The surface this nanobody covers lies on a DsbA family protein, where a stretch of helix meets two loops. No experimental data stand behind the structures or binding outcomes described here; all are computed predictions.

Target: MNAPLTLVEYGDYQCPYCGAAYPEVKKVQKNLGPELRFVFRNFPLTNIHEHAMTAAETAEAAAVQQKFWPMHDFLYEHQAGLGDPNIALSYAKKLGLDTQKFEREIAQHTYQKRIKEDFMSGVKSGVNGTPTFYVNGVRHDGEAVAKALIEALGNSKQ

Starting nanobody: QVQLQESGGGLVQAGDSLRLSCAASGRTRGIFTMGWFRQAPGKEREFVAGIILTFGYTHYADFVKGRFTISRDNVKNTVYLQMNSLKPEDTAVYYCAAGRNLLGLDKAELYEYWGQGTQVTVSS

Here is the predicted structure of the unmutated complex.
Amino acid sequence: MNAPLTLVEYGDYQCPYCGAAYPEVKKVQKNLGPELRFVFRNFPLTNIHEHAMTAAETAEAAAVQQKFWPMHDFLYEHQAGLGDPNIALSYAKKLGLDTQKFEREIAQHTYQKRIKEDFMSGVKSGVNGTPTFYVNGVRHDGEAVAKALIEALGNSKQ
Amino acid sequence: QVQLQESGGGLVQAGDSLRLSCAASGRTRGIFTMGWFRQAPGKEREFVAGIILTFGYTHYADFVKGRFTISRDNVKNTVYLQMNSLKPEDTAVYYCAAGRNLLGLDKAELYEYWGQGTQVTVSS
């Protein structure tokens, strides 16, 4: 009987190290395919990343319209431009989102409580920076690169 | 380099209130936690209250619950300790601390920066 593999990332859309890990996670997902459940939890380091909270809110506003992963990918792929809200809005239009709802929810901080819950769950779990990965519930202290993550996921399968 | 300056200590009677302030200056970017510790004569330094600056998550020592409140003013880079219903056993030097480590809010060894302390004396 095979248990599902789970990779949890606590991440910050403005963190350069999370940006570097993003393509590595894509490699892990491609390698493991349907055997992998990938979970992303917001961990915005707002004391040092001015746009991290708004980016997290942008992803959550897309999530309630069933477009979390396209928006998540977009935010990391355009990390240098996170200070410009028109970029995410333009992409939201391309995705077919209800853009009035999308903009209102971001302006009203509708999802800030959920994002705070993600952040605090990270702190309680031992997250002290981003990115932090959990491999089947165990914190990964190795490198945030595809080879190391795939190896850790394979070892935890036993 | 981060500098911490406490103020607001003094002599009060049991049942009184005091508000301590801790102003942070210097290179405060990357400071994620601030806390209050205290040390009475002949005792070890003990945790009083701490705050994670990101969303204002707070933690208190058991002896403090319900009497003291830690808060912050993001604009002034200042953390406060409102101390109500003071007891003679609250008499101590109160120290402000700041750190980059989100874990162990109640562990003095994980704070990198410390103030000089402010004396609080509660007479019976």

Numbering is sequential along each chain, with no antibody scheme. Every mutation is in the binder.

## Trial 1: positions 57, 103 and 112

Q: The starting nanobody has no reliable modelled placement, so its contacts are unknown. What follows from Y57V in CDR2 with L103N and E112A in CDR3?

A: The set is predicted to improve binding and gives the current lead. V57 rests on target M120, while N103 lies against target G126 and hydrogen-bonds to the backbone of target V127. A112 makes no lasting contact. An amide may suit exposed backbone better than leucine does, but no mutation can be credited alone.

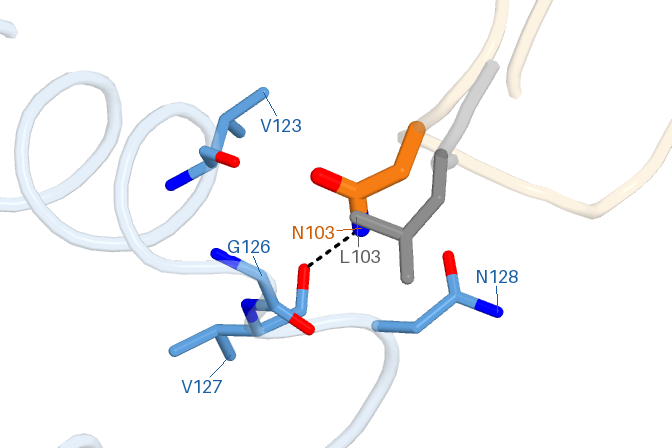
L103N beside target V123, G126, V127 and N128, with the old side chain gray, the new one orange and target residues blue. Here and below, any dashes link polar atoms that lie close in one sampled model; the text counts only contacts that most of the models share.

## Trial 2: position 54

Q: In CDR2, T54 sits against target F119. What does T54I do?

A: It is predicted to improve binding and is carried forward. I54 reaches target L45 as well as F119, and binder N103 gains a hydrogen bond to the backbone of target V123. Isoleucine keeps threonine's beta branch but is wholly nonpolar, which probably suits two hydrophobic neighbors.

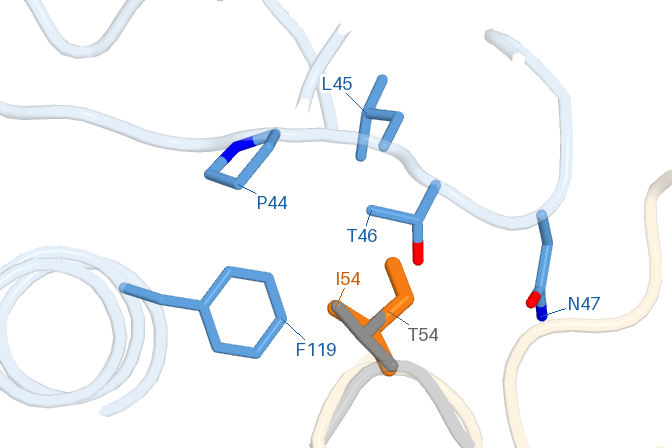
T54I among target P44, L45, T46, N47 and F119.

## Trial 3: positions 53, 55 and 100

Q: In CDR2, L53 has no lasting contact, while F55 nestles among target P44, M53, I115, K116 and F119. R100 in CDR3 grazes target N128. How do L53F, F55L and R100S fare?

A: Together they are predicted to impair binding severely, so the current lead stays. The variant cannot be placed reliably. Losing the broad ring of F55 is a plausible cause, though it is not isolated.

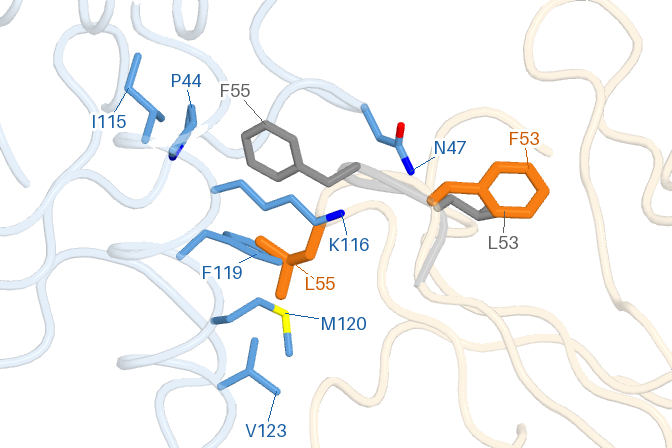
F55L and L53F, overlaid on the earlier design's pose, near target P44, N47, I115, K116 and F119.

## Trial 4: positions 56, 57 and 108

Q: V57 rests on target M120, while G56 in CDR2 and A108 in CDR3 make no consistent contact. What comes of G56D, V57P and A108P?

A: This variant, predicted to improve binding, becomes the current lead. P57 still meets target M120, and D56 and P108 find no stable partner. The contacts do not explain the gain, although prolines may stiffen the loops.

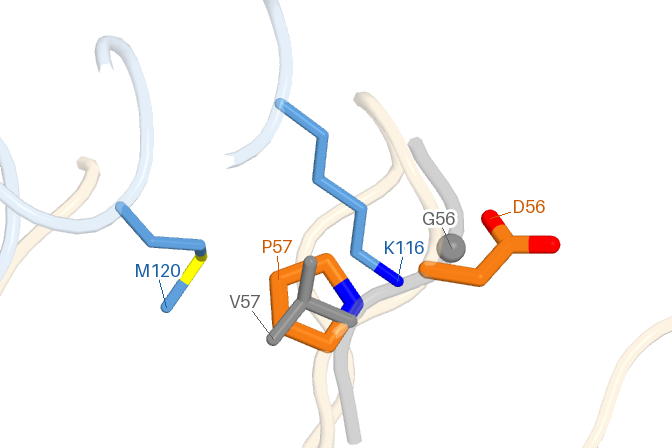
V57P and G56D near target K116 and M120.

## Trial 5: positions 32, 54 and 101

Q: F32 in CDR1 covers target L45, N47 and I48, I54 bridges target L45 and F119, and N101 in CDR3 leans on target N128. What about F32I, I54L and N101D?

A: They are predicted to impair binding greatly and are dropped. I32 only brushes target L45 and N47, L54 adds target T46 and N47, and D101 hydrogen-bonds to target N128. Binder N103 shifts its hydrogen bond from the backbone of target V123 to that of G126. The new contacts may fail to make up for lost aromatic packing.

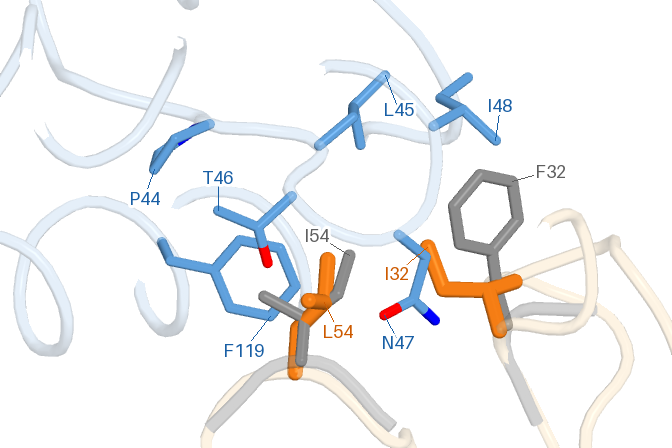
I54L and F32I beside target L45, T46, N47, I48 and F119.

## Trial 6: positions 30, 53 and 103

Q: G30 in CDR1 skims target N47 and I48, and L53 now grazes target N47. N103 bonds to the backbone of target V123 and touches G126. What happens with G30W, L53S and N103S?

A: Predicted binding is essentially unchanged, and the current lead stays. W30 lies on target I48 and S53 hydrogen-bonds to target N47, while S103 has only faint contact with target V123, G126 and N128. Gains and losses may cancel.

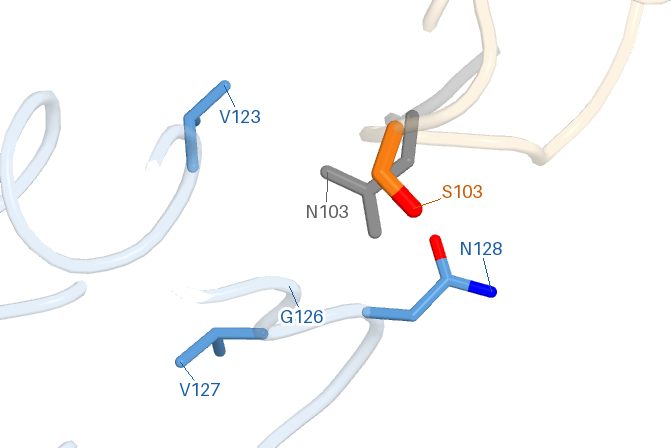
N103S beside target V123, G126, V127 and N128.

## Trial 7: position 32

Q: F32 spreads its ring over target L45, N47 and I48. How does F32E compare?

A: The mutation is predicted to impair binding and is not kept. E32 retains just a glancing contact with target N47. A carboxylate is probably a poor partner for the nonpolar side chains that the ring covers.

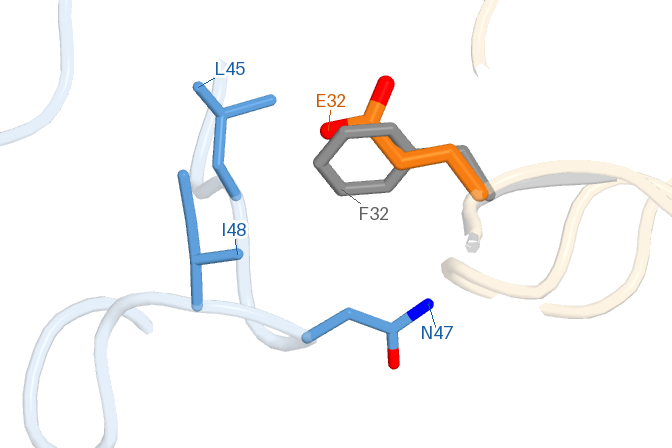
F32E next to target L45, N47 and I48.

## Trial 8: positions 52, 53 and 57

Q: In CDR2, I52 presses on target F119 and V123, L53 skims target N47, and P57 meets target M120. What do I52L, L53I and P57K bring?

A: A large impairment of binding is predicted, and the set is discarded. With no dependable placement, contacts cannot explain it. Altered branching at 52 or the loss of proline's rigidity could disturb the loop.

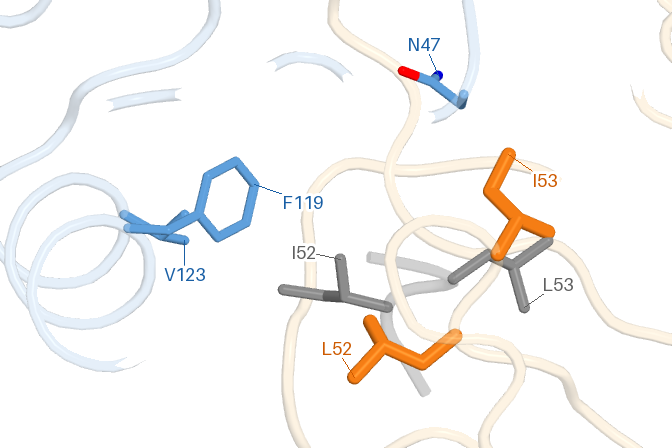
I52L and L53I with target N47, F119 and V123.

## Trial 9: position 102

Q: L102 in CDR3 sits against target F43 and N128, and its backbone hydrogen-bonds to the latter. What is the effect of L102F?

A: Binding is predicted to stay about level, so leucine remains. F102 keeps those contacts and adds target L45 and F119. There seems to be room for a ring, but touching more residues need not bring a benefit.

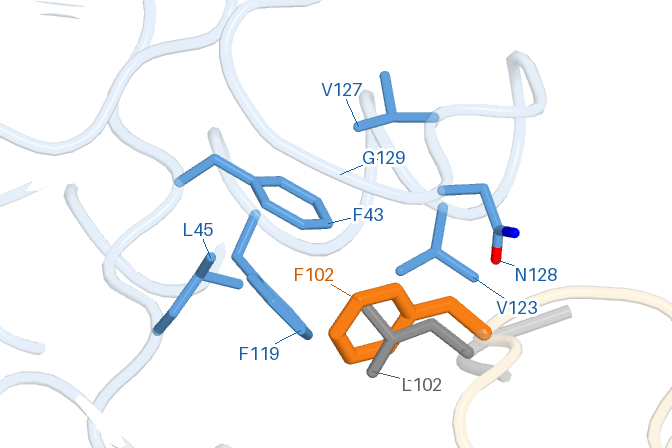
L102F among target F43, L45, F119, V123 and N128.

## Trial 10: positions 53, 55 and 102

Q: L53 brushes target N47, F55 lies among target M53, I115, K116 and F119, and L102 engages target F43 and N128. Where do L53M, F55G and L102M take the design?

A: The combination is predicted to impair binding sharply and is dropped. No trustworthy pose emerges. Both methionines stay nonpolar, so removing the whole side chain of F55 is the likeliest cause, though unproven.

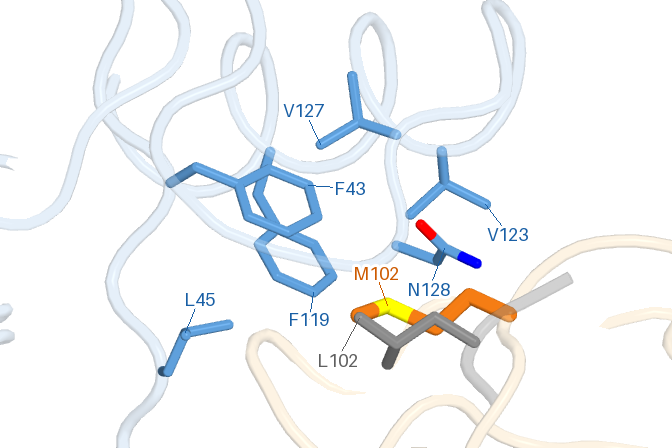
L102M near target F43, L45, F119, V123 and N128.

## Trial 11: positions 53, 54 and 102

Q: L53 lightly meets target N47, I54 spans target L45 and F119, and L102 contacts target F43 and N128. What results from L53V, I54N and L102Y?

A: These are predicted to impair binding, and none is kept. V53 settles on target N47, and Y102 adds target L45, F119 and V123. N54 keeps target F119 and hydrogen-bonds to target T46, N47 and the P44 backbone, but leaves L45. Binder F55 loses target I115. The new bonds may not repay the cost of stripping water from an amide.

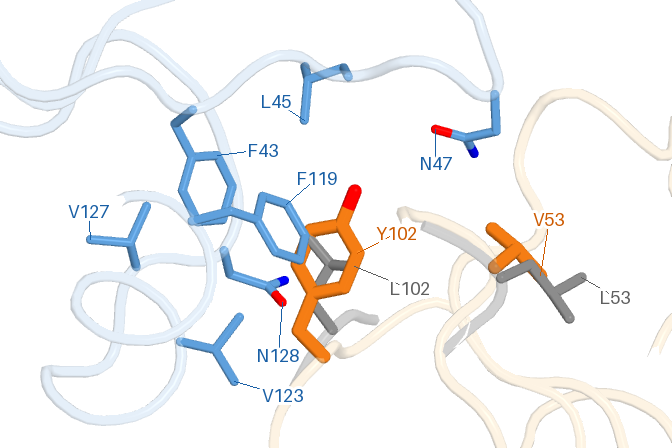
L102Y and L53V with target F43, L45, N47, F119, V123 and N128.

## Trial 12: positions 32, 53 and 55

Q: F32 covers target L45, N47 and I48, L53 grazes target N47, and F55 meets target M53, I115, K116 and F119. How do F32E, L53I and F55E perform?

A: They are predicted to impair binding heavily, leaving the current lead in place. The variant has no reliable pose. The loss exceeds that of F32E alone, plausibly because a second charge replaces a ring in largely nonpolar surroundings.

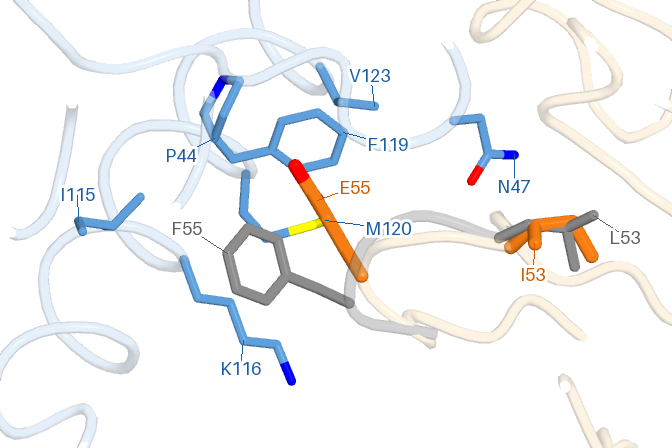
F55E and L53I, overlaid on the earlier design's pose, near target P44, N47, I115, K116 and F119.

## Trial 13: position 102

Q: L102 touches target F43 and N128, with a backbone hydrogen bond to the latter. What does L102G do?

A: This single mutation is predicted to impair binding severely and is rejected. G102 merely skims target V123. Binder F32 trades target N47 and I48 for F43 and F119, and binder N103 loses its bond to target V123. Removing leucine seems to leave a gap around which the interface rearranges.

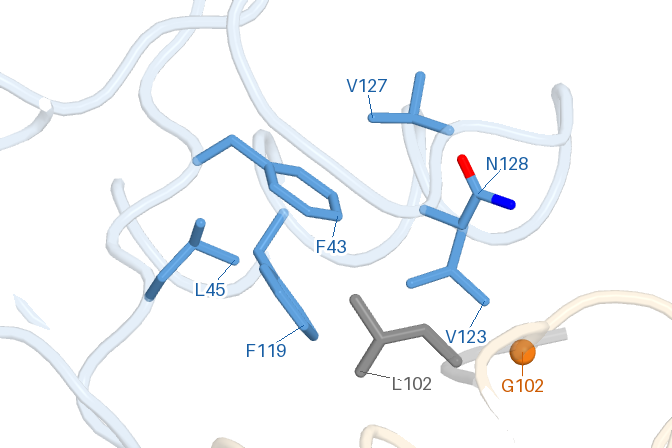
L102G amid target F43, L45, F119, V123 and N128.

## Trial 14: position 54

Q: I54 rests on target L45 and F119. What happens with its isomer, in I54L?

A: Leucine is predicted to impair binding, so isoleucine stays. L54 keeps both partners and adds target T46 and N47, so lost contacts are not the explanation. Beta branching may simply fit this space better.

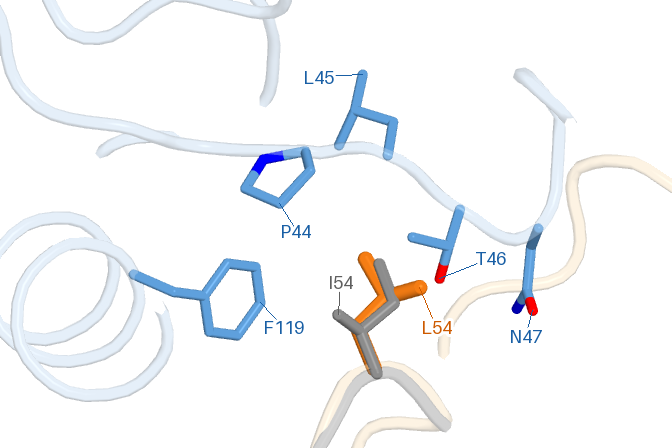
I54L beside target P44, L45, T46, N47 and F119.

## Trial 15: position 102

Q: L102 meets target F43 and N128 and contributes a backbone hydrogen bond. How does L102P fare?

A: Impaired binding is predicted, and the mutation is dropped. P102 touches target V123 and N128 but loses target F43 and the hydrogen bond. Proline's shorter reach and constrained backbone, which lacks an amide hydrogen, may account for this.

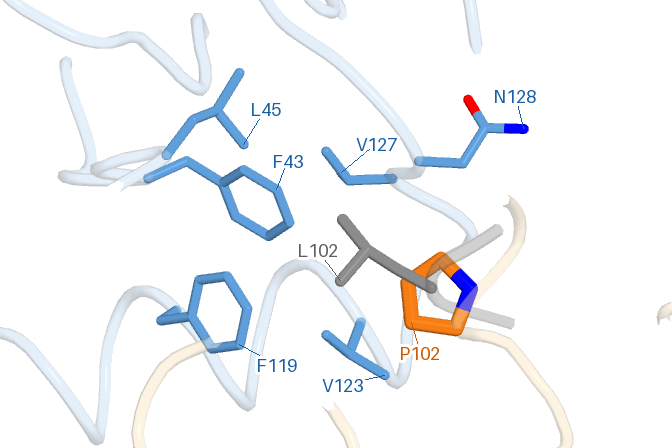
L102P near target F43, L45, F119, V123 and N128.

## Trial 16: position 54

Q: I54 lies between target L45 and F119. What follows from I54W?

A: Tryptophan is predicted to impair binding greatly and is not adopted. The nanobody can no longer be placed with confidence. The indole is probably too bulky, suggesting that nonpolar character helps here only when the shape fits.

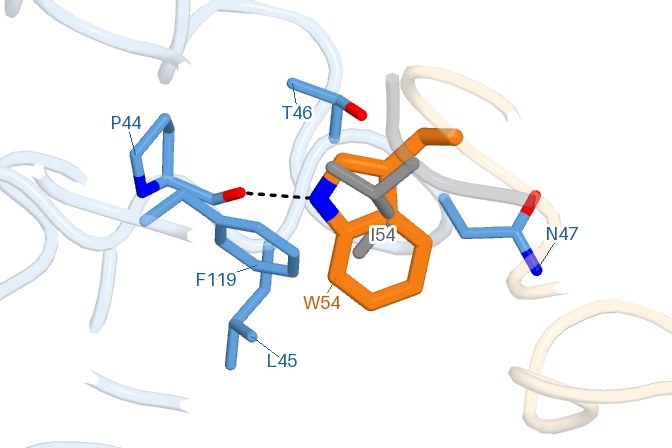
I54W with target P44, L45, T46, N47 and F119.

## Trial 17: positions 52, 53 and 103

Q: I52 contacts target F119 and V123, L53 brushes target N47, and N103 engages target G126 and the V123 backbone. What comes of I52L, L53G and N103S?

A: The trio is predicted to impair binding strongly and is set aside. L52 keeps only target F119, and G53 still grazes target N47. S103 instead makes a backbone hydrogen bond to target N128, and binder L102 gains target L45. Since N103S also appears in a neutral set, I52L or a loop loosened by glycine seems more suspect.

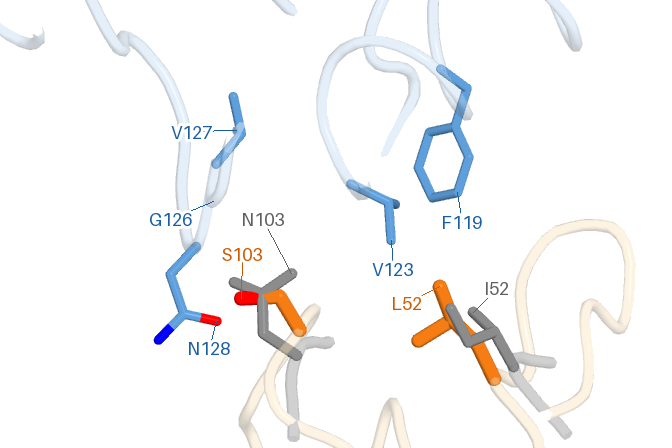
N103S and I52L beside target F119, V123, G126, V127 and N128.

## Trial 18: positions 31, 52 and 101

Q: I31 in CDR1 hydrogen-bonds through its backbone to target N47, I52 meets target F119 and V123, and N101 rests on target N128. What about I31M, I52T and N101Y?

A: They are predicted to impair binding and are not carried forward. M31 preserves the backbone bond, T52 loses target V123, and Y101 hardly reaches target N128. Thinner packing at either 52 or 101 could be responsible.

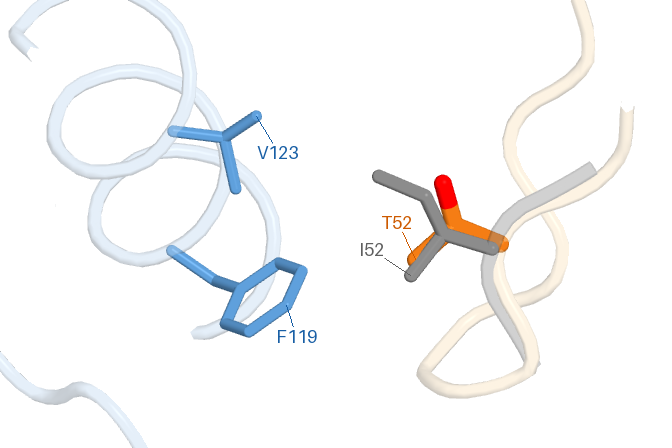
I52T next to target F119 and V123.

## What the predictions favor

The best design overall comes from trial 4 and differs from the start by T54I, G56D, Y57P, L103N, A108P and E112A. These mutations together are predicted to improve binding greatly, and the modelled interface is moderately confident.

Final nanobody: QVQLQESGGGLVQAGDSLRLSCAASGRTRGIFTMGWFRQAPGKEREFVAGIILIFDPTHYADFVKGRFTISRDNVKNTVYLQMNSLKPEDTAVYYCAAGRNLNGLDKPELYAYWGQGTQVTVSS

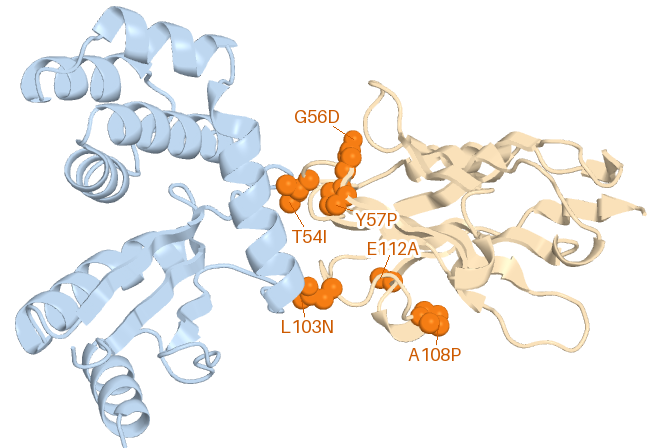
The whole final complex, with the target pale blue, the binder pale orange and side chains that differ from the start as orange spheres.

The predictions favor well-fitted nonpolar side chains around target F43, L45, F119 and V123. Single mutations give the clearest evidence: binder position 54 prefers isoleucine to threonine, leucine or tryptophan, 102 accepts leucine or phenylalanine, and 32 prefers phenylalanine to glutamate. Binder F55 and I52 also appear important against the target helix, although they change only alongside other residues.

Around this core, the favored design hydrogen-bonds from binder R29 to the backbone of target I48, from binder N103 to the backbone of target V123, and from the backbones of binder I31 and L102 to target N47 and N128, respectively. Binder P57 covers target M120, and binder N101 rests on target N128.

The predictions argue against replacing the rings at binder 32 and 55 with smaller or charged groups, reshaping the isoleucines at 52 and 54, or putting glycine or proline at 102. They favor a close fit over simply touching more of the target.